Q: The target is an Actinomycetes protein containing a transthyretin/hydroxyisourate hydrolase domain, and the sequence used is: MSISVQALDGIHGRSVVGMRVGLEKHEDGVWSVVAKAKTDGTGGVGAWDTQHLTRGLYRIVFDSDYYFVGLGLSAPYPEINVLFRIRDDLDAYRIQVLISPYSYSIFCGSQD
The starting design is an 84-residue minibinder: SSSEELQMEVRHGGKVLPLSLRPESPDAVAQLARFFRKAMSEMPGVPPEELLRHFDAFMKAAGVSEEDRRRAEELLREVIRESQ

The predicted pose of the binder on its target:
């Protein structure tokens, strides 16, 4: 099981470095944090433990507001949540976000 | 198994615009142009240049060559000009 995460800055055409990212699982109406990381120099998350995750509903939470405040910018969204399902028949998940002042986009892919 | 069909969502002001693309499809660029017109129409508060960056990032993530992305960008800029 692998979950690949990457954050890109659409304003400057570069990776988002040092942004906090959380992985949360939904169980019985409650979201619980199952992993935390910060984006590295590629905008990716290099070291979070996802090999023990079970099937279910998850979300990745990007702390985008902290990033924009550091640039002297304000966005109309305080964070980015990406919902996805971990399924028994899929081994790899790729979640990529492009963050911009007015909007963001989410690219999701998966493989078995 | 395959990631042949790639998906993107653009989000603005509570709106979600889902996009799907098969990168090897012969009409992939025409599909992107239709989606781009839809995005401009439904999200007028997003500057067209910002939308271009979302679409370029999507094409890049889908493995579209730099030359094809440049041609697609030229098409999308023409769409912007037609809307002015």
């Amino acid at each position: 099981m692998s979950i690949s995460v990457q954050a890109l800055d659409g304003i400057h055409g570069r990776s988002v470095v040092g942004m906090r990212v959380g992985l949360e699982k939904h169980e019985d109406g409650v979201w619980s944090v199952v992993a935390k990381a910060k984006t590295d120099g590629t905008g990716g998350v290099g070291a979070w433990d996802t090999q023990h995750l079970t099937r279910g509903l998850y979300r990745i939470v990007f702390d985008s507001d902290y990033y924009f405040v550091g640039l002297g910018l304000s966005a109309p969204y305080p964070e980015i949540n990406v919902l996805f399902r971990i399924r028994d028949d899929l081994d790899a998940y790729r979640i990529q976000v492009l963050i911009s002042p007015y909007s963001y986009s989410i690219f999701c892919g998966s493989q078995d | 198994s395959s990631s042949e069909e790639l998906q993107m969502e653009v989000r603005h002001g509570g709106k979600v615009l889902p996009l799907s693309l098969r990168p090897e499809s012969p009409d992939a660029v025409a599909q992107l142009a239709r989606f781009f017109r839809k995005a401009m129409s439904e999200m007028p508060g997003v500057p067209p240049e910002e939308l271009l960056r979302h679409f370029d990032a999507f094409m890049k993530a889908a493995g579209v060559s730099e030359e094809d992305r440049r041609r697609a960008e030229e098409l999308l800029r023409e769409v912007i000009r037609e809307s002015q």
Where do they meet?

A: The binder's first strand pairs, backbone to backbone, with the target's Tyr104, Ile106 and Cys108. Its second helix lies across the target's sheet, around Leu98, Ser103, Ser105 and Phe107. All structures and outcomes here are computed predictions, unverified by measurement. Each mutant is compared with the parent, the best design so far.

Q: If the binder's histidine 54 were changed to tyrosine, would it lose grip on the target?

A: Yes, its predicted grip loosens greatly. In the second helix, His54 rests against the target's Leu98, Tyr104 and Ser105 and hydrogen-bonds to Ser103 and Ser105. The mutant has no reliable placement on the target, perhaps because the larger ring cannot fit between these residues.

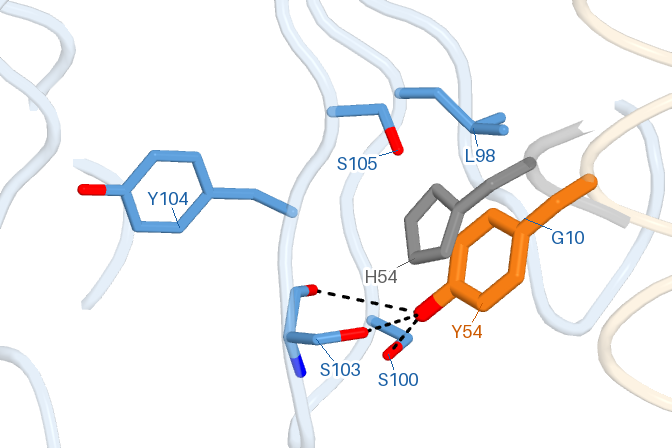
Histidine 54 (old side chain, gray) to tyrosine (new, orange), with target residues (blue) including Leu98, Ser103 and Ser105. Here and below, any dashes link polar atoms that lie close in one sampled model; the text follows the consensus of the predictions, so the two can differ.

Q: Does glutamate 50 to isoleucine give the target a stronger partner than the parent?

A: No, a much weaker one is predicted. Glu50, in the same helix, touches the target's Ser100 and Tyr102 and hydrogen-bonds to the Tyr102 and Ser103 backbone and the Ser103 side chain. Isoleucine cannot make those bonds, which may be why no dependable binding arrangement emerges.

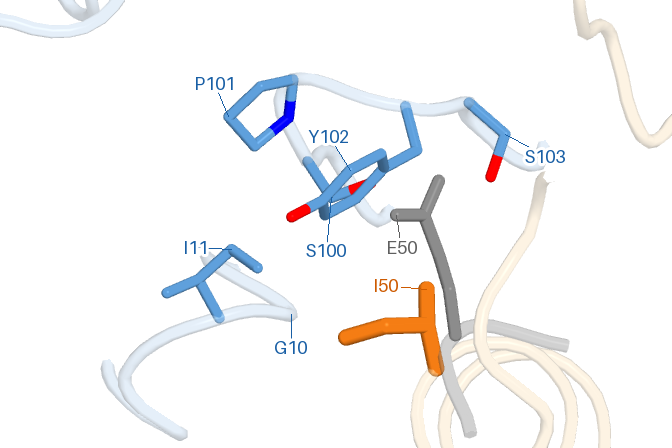
Glutamate 50 to isoleucine, with the target's Ser100, Tyr102 and Ser103.

Q: Would arginine 11 to histidine tighten or loosen the grip?

A: Tighten it considerably, the predictions say. Both residues pair with the backbone of the target's Tyr104 and lie against Tyr104 and Ile106. Histidine adds a side-chain hydrogen bond to Tyr104, which plausibly secures the paired strands. This mutant becomes the parent.

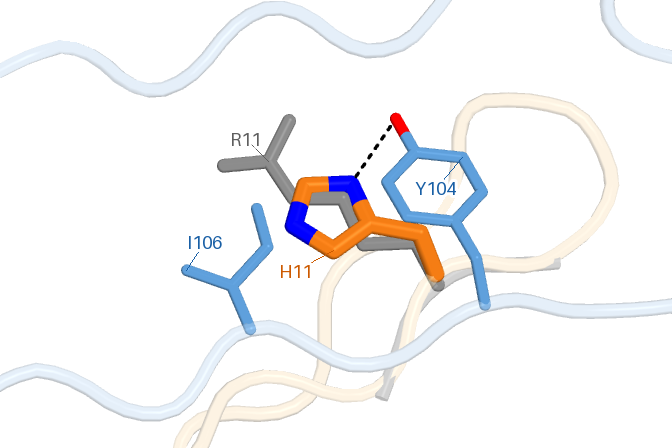
Arginine 11 to histidine, with the target's Tyr104 and Ile106.

Q: With glutamate 4 to isoleucine, methionine 8 to glutamate and glycine 45 to proline, is binding tightened or loosened?

A: Greatly loosened, by the look of the prediction, and the binder's placement becomes uncertain. Its loop residues Glu4 and Gly45 have little or no target contact, while Met8, in the strand, leans on the target's Phe107. A charge beside that ring is a likely problem, but the three effects cannot be separated.

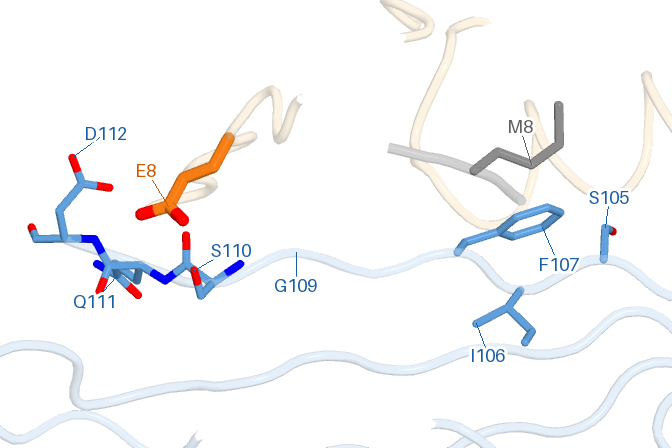
Methionine 8 to glutamate, overlaid on the parent's pose, with the target's Ser105, Ile106 and Phe107.

Q: Does phenylalanine 58 to aspartate compromise recognition of the target?

A: Yes, predicted recognition is badly compromised, with no trustworthy pose. The binder's Phe58 reaches from the helix to the target's Phe107. A short, charged aspartate probably leaves that hydrophobic patch poorly covered.

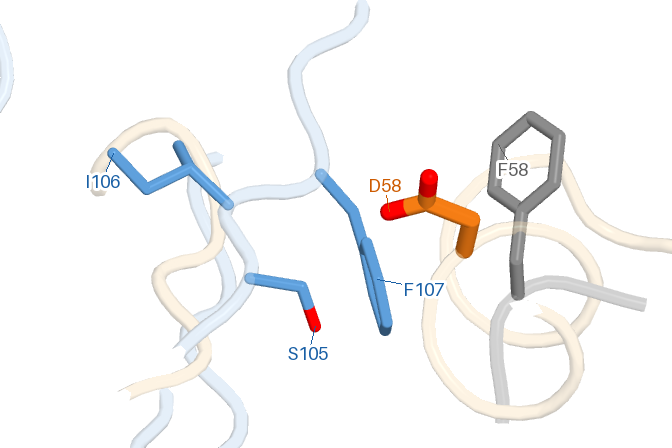
Phenylalanine 58 to aspartate, overlaid on the parent's pose, with the target's Ser105, Ile106 and Phe107.

Q: Imagine glutamine 7 to methionine, histidine 11 to methionine and histidine 12 to tyrosine together. How would affinity compare?

A: Predicted affinity is much lower than the parent's. Backbone pairing survives at strand positions 7 and 11, but Met11 loses the side-chain bond to the target's Tyr104 and the contact with Ile106. Tyr12 rests on the target's Tyr102 instead of bonding to its backbone. The lost bonds may matter, though no one substitution can be blamed.

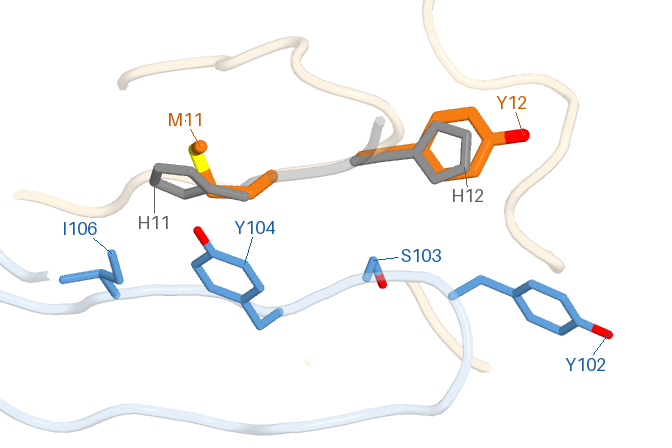
Histidine 11 to methionine and histidine 12 to tyrosine, with the target's Tyr102, Tyr104 and Ile106.

Q: Would a mutant combining histidine 11 to arginine, glutamate 50 to threonine and histidine 54 to tyrosine lose grip?

A: Yes, its modelled grip loosens sharply, and it cannot be placed reliably. All three replaced side chains hydrogen-bond to the target's stretch from Tyr102 to Ser105. Arg11 and Tyr54 each fare worse than histidine in single comparisons, while Thr50's share is unknown.

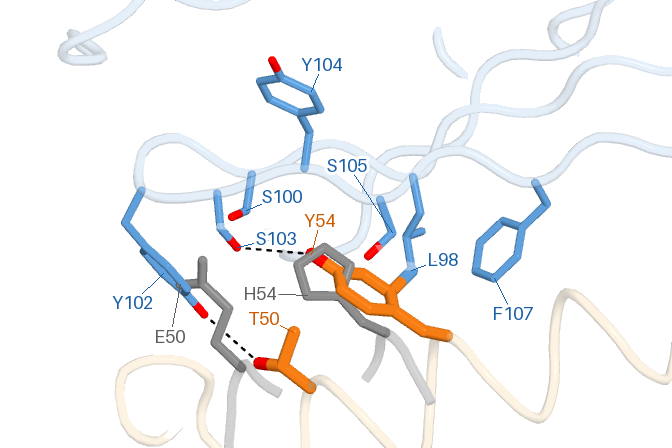
Histidine 54 to tyrosine and glutamate 50 to threonine, with the target's Tyr102, Ser103 and Ser105.

Q: Do glutamate 50 to isoleucine, alanine 57 to leucine and phenylalanine 58 to tyrosine make a stronger partner?

A: No, a far weaker one is expected, with no convincing pose. The binder's Ala57 touches the target's Leu98 and Phe107, and its Phe58 also meets that ring, so larger residues might crowd the helix. However, Ile50 is damaging alone and could account for the result.

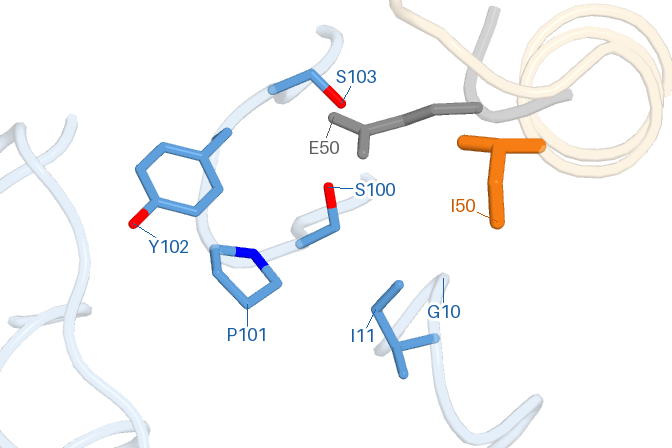
Glutamate 50 to isoleucine in the triple mutant, with the target's Ser100, Tyr102 and Ser103.

Q: Would leucine 6 to tyrosine tighten or loosen the grip?

A: Tighten it, as modelled. The strand's Leu6 has no consistent target contact. Tyrosine reaches the target's Arg94, Phe107, Cys108 and Gly109 and hydrogen-bonds to Gln96, probably helping by extending the interface. Tyr6 joins His11 in the parent.

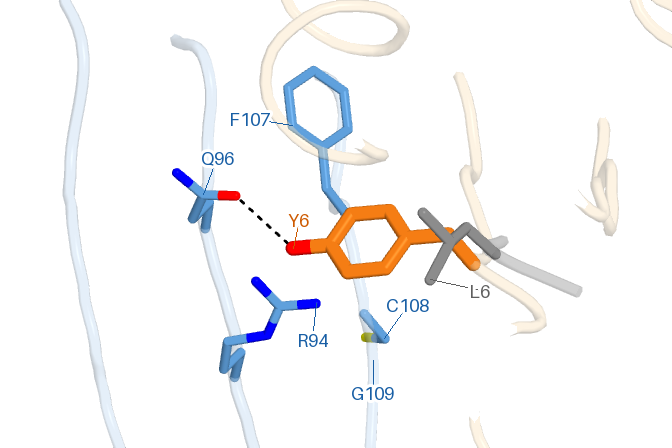
Leucine 6 to tyrosine, with the target's Arg94, Gln96, Phe107 and Gly109.

Q: With valine 10 to leucine, is binding tightened or loosened?

A: Seemingly neither, in the prediction. This strand residue grazes the target's Tyr104 and Ser105 either way, and leucine only brushes Ser103 as well, so the extra carbon appears to add little. The parent keeps valine.

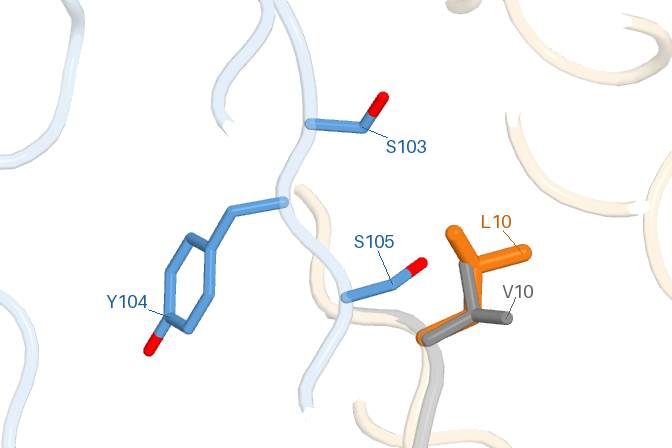
Valine 10 to leucine, with the target's Ser103, Tyr104 and Ser105.

Q: Does glutamate 50 to leucine compromise recognition?

A: Yes, predicted recognition suffers severely. Leucine touches the target's Gly10 but gives up the hydrogen bonds to Tyr102 and Ser103. The binder's Met8 and Ala57 also lose the target's Phe107, and its Val46 loses the target's Ser103, suggesting a wider shift.

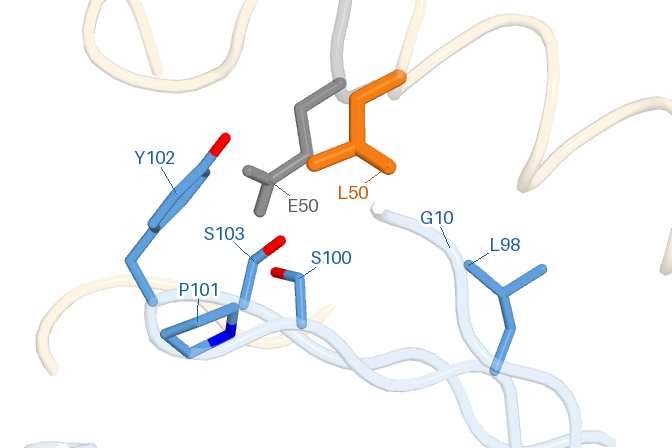
Glutamate 50 to leucine, with the target's Gly10, Tyr102 and Ser103.

Q: Imagine a mutant differing from the parent only by histidine 54 to glutamine. How would its affinity compare?

A: Its computed affinity is much lower. Here His54 hydrogen-bonds to the target's Ser100 and Ser105. Glutamine bonds to Ser103 and Ser105 and still meets Leu98, but no longer nestles against Ser100, Ser103 or Tyr104. The ring's shape seems to matter alongside its polarity.

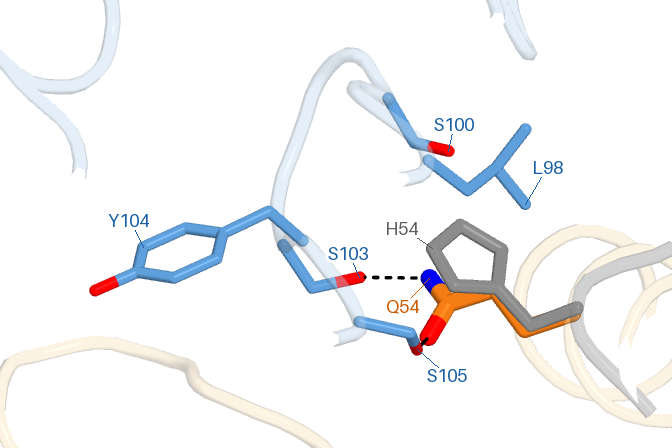
Histidine 54 to glutamine, with the target's Leu98, Ser100, Ser103 and Ser105.

Q: If valine 10 to leucine, glutamate 50 to leucine and alanine 61 to phenylalanine were combined, would the binder lose grip?

A: No, its predicted grip tightens, and all three pass into the parent. In the helix, Ala61 touches only the target's Phe107, whereas Phe61 also meets Arg94, Gln96 and Cys108, with a backbone hydrogen bond to Arg94. Leu10 and Leu50 only skim the target. The binder's His12 gains packing against the target's Tyr102, while binder residues Val46 and Pro47 lose their contacts.

Since Leu10 alone is neutral and Leu50 alone is harmful, Phe61 is the likeliest source of the gain, though no mutant isolates it.

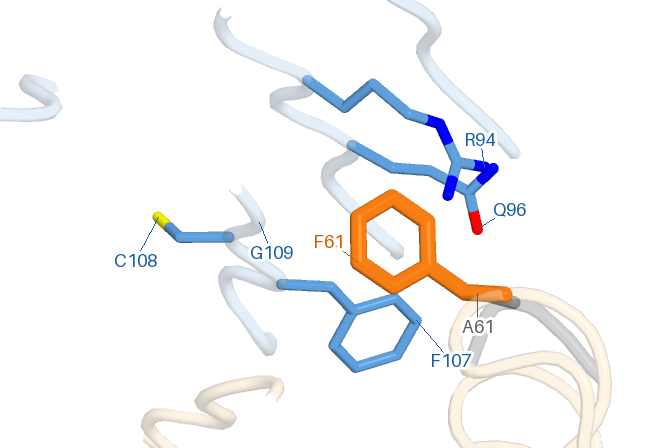
Alanine 61 to phenylalanine, with the target's Arg94, Gln96, Phe107 and Cys108.

Q: Does tyrosine 6 to phenylalanine give the target a stronger partner?

A: No, a roughly equivalent one is predicted. In this parent, Tyr6 rests only on the target's Gly109, as phenylalanine does, so the hydroxyl appears dispensable here. Tyr6 stays.

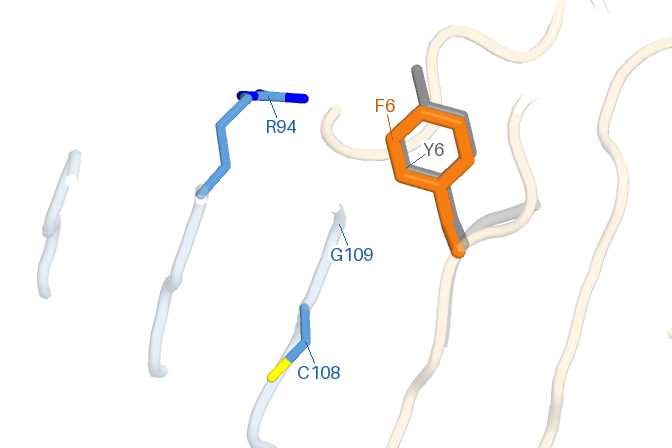
Tyrosine 6 to phenylalanine, with the target's Arg94, Cys108 and Gly109.

Q: Would phenylalanine 58 to tryptophan tighten or loosen the grip?

A: Loosen it greatly, as modelled. Tryptophan still meets the target's Phe107 and adds packing and a hydrogen bond with Ser105. These contacts do not explain the loss, though the bulkier ring may strain the fit.

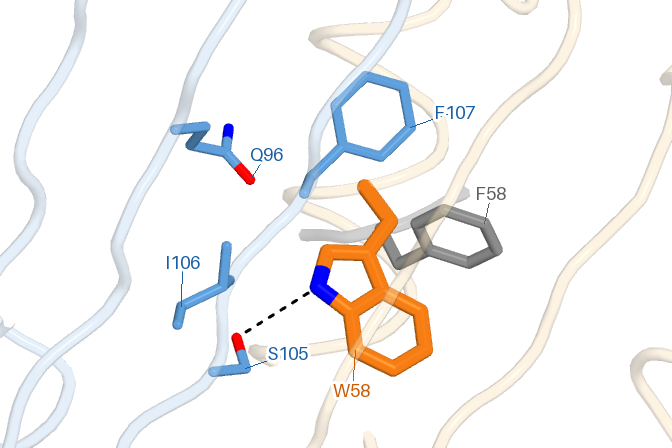
Phenylalanine 58 to tryptophan, with the target's Ser105 and Phe107.

Q: With histidine 11 to serine, is binding tightened or loosened?

A: Apparently neither, by the prediction, so His11 stays. Serine keeps the backbone pairing with the target's Tyr104 but loses the side-chain bond and the Ile106 contact. Histidine's advantage over arginine may therefore owe less to that bond than to removing a long, charged side chain.

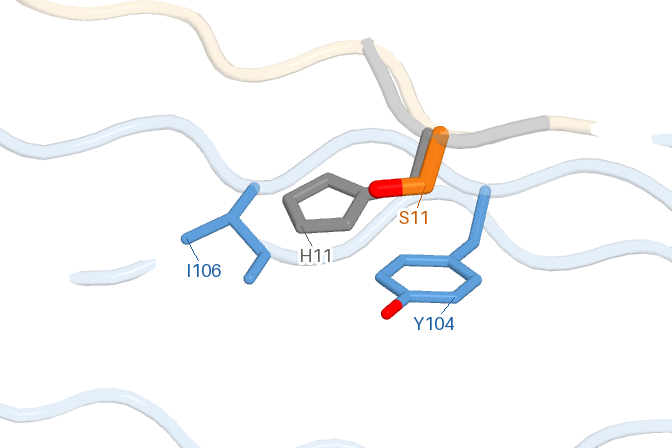
Histidine 11 to serine, with the target's Tyr104 and Ile106.

Q: Which design is best overall?

A: The one carrying Tyr6, Leu10, His11, Leu50 and Phe61, which has a confidently modelled interface and is predicted to bind far better than the start: SSSEEYQMELHHGGKVLPLSLRPESPDAVAQLARFFRKAMSEMPGVPPELLLRHFDAFMKFAGVSEEDRRRAEELLREVIRESQ

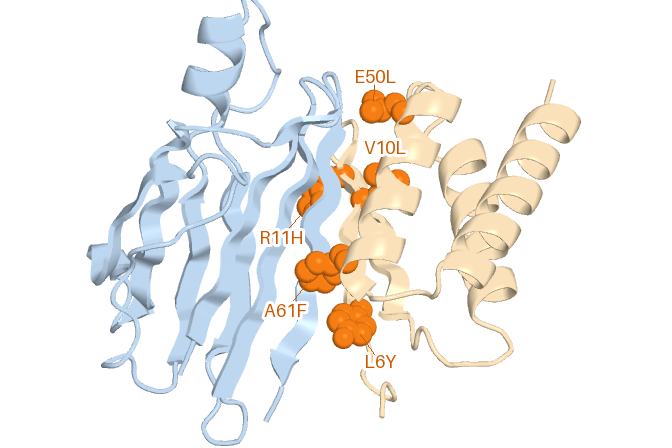
The final complex, with the target pale blue, the binder pale orange and side chains that differ from the start as orange spheres.

Q: What does this target want from a binder?

A: The predictions favor a strand paired through binder positions 7, 9 and 11 with the target's Cys108, Ile106 and Tyr104, carrying an aromatic ring at 6 and histidine or serine, rather than arginine, at 11. They favor histidine at binder position 54, against the target's Leu98 and nearby serines, and hydrophobic cover for the target's Phe107 from the binder's Met8, Ala57, Phe58 and probably Phe61.

They disfavor tyrosine or glutamine at 54, aspartate or tryptophan at 58, and possibly a charge at 8. At 50 they prefer hydrogen-bonding glutamate to a hydrophobic substitution made alone, with leucine tolerated only in the combination that includes Leu10 and Phe61.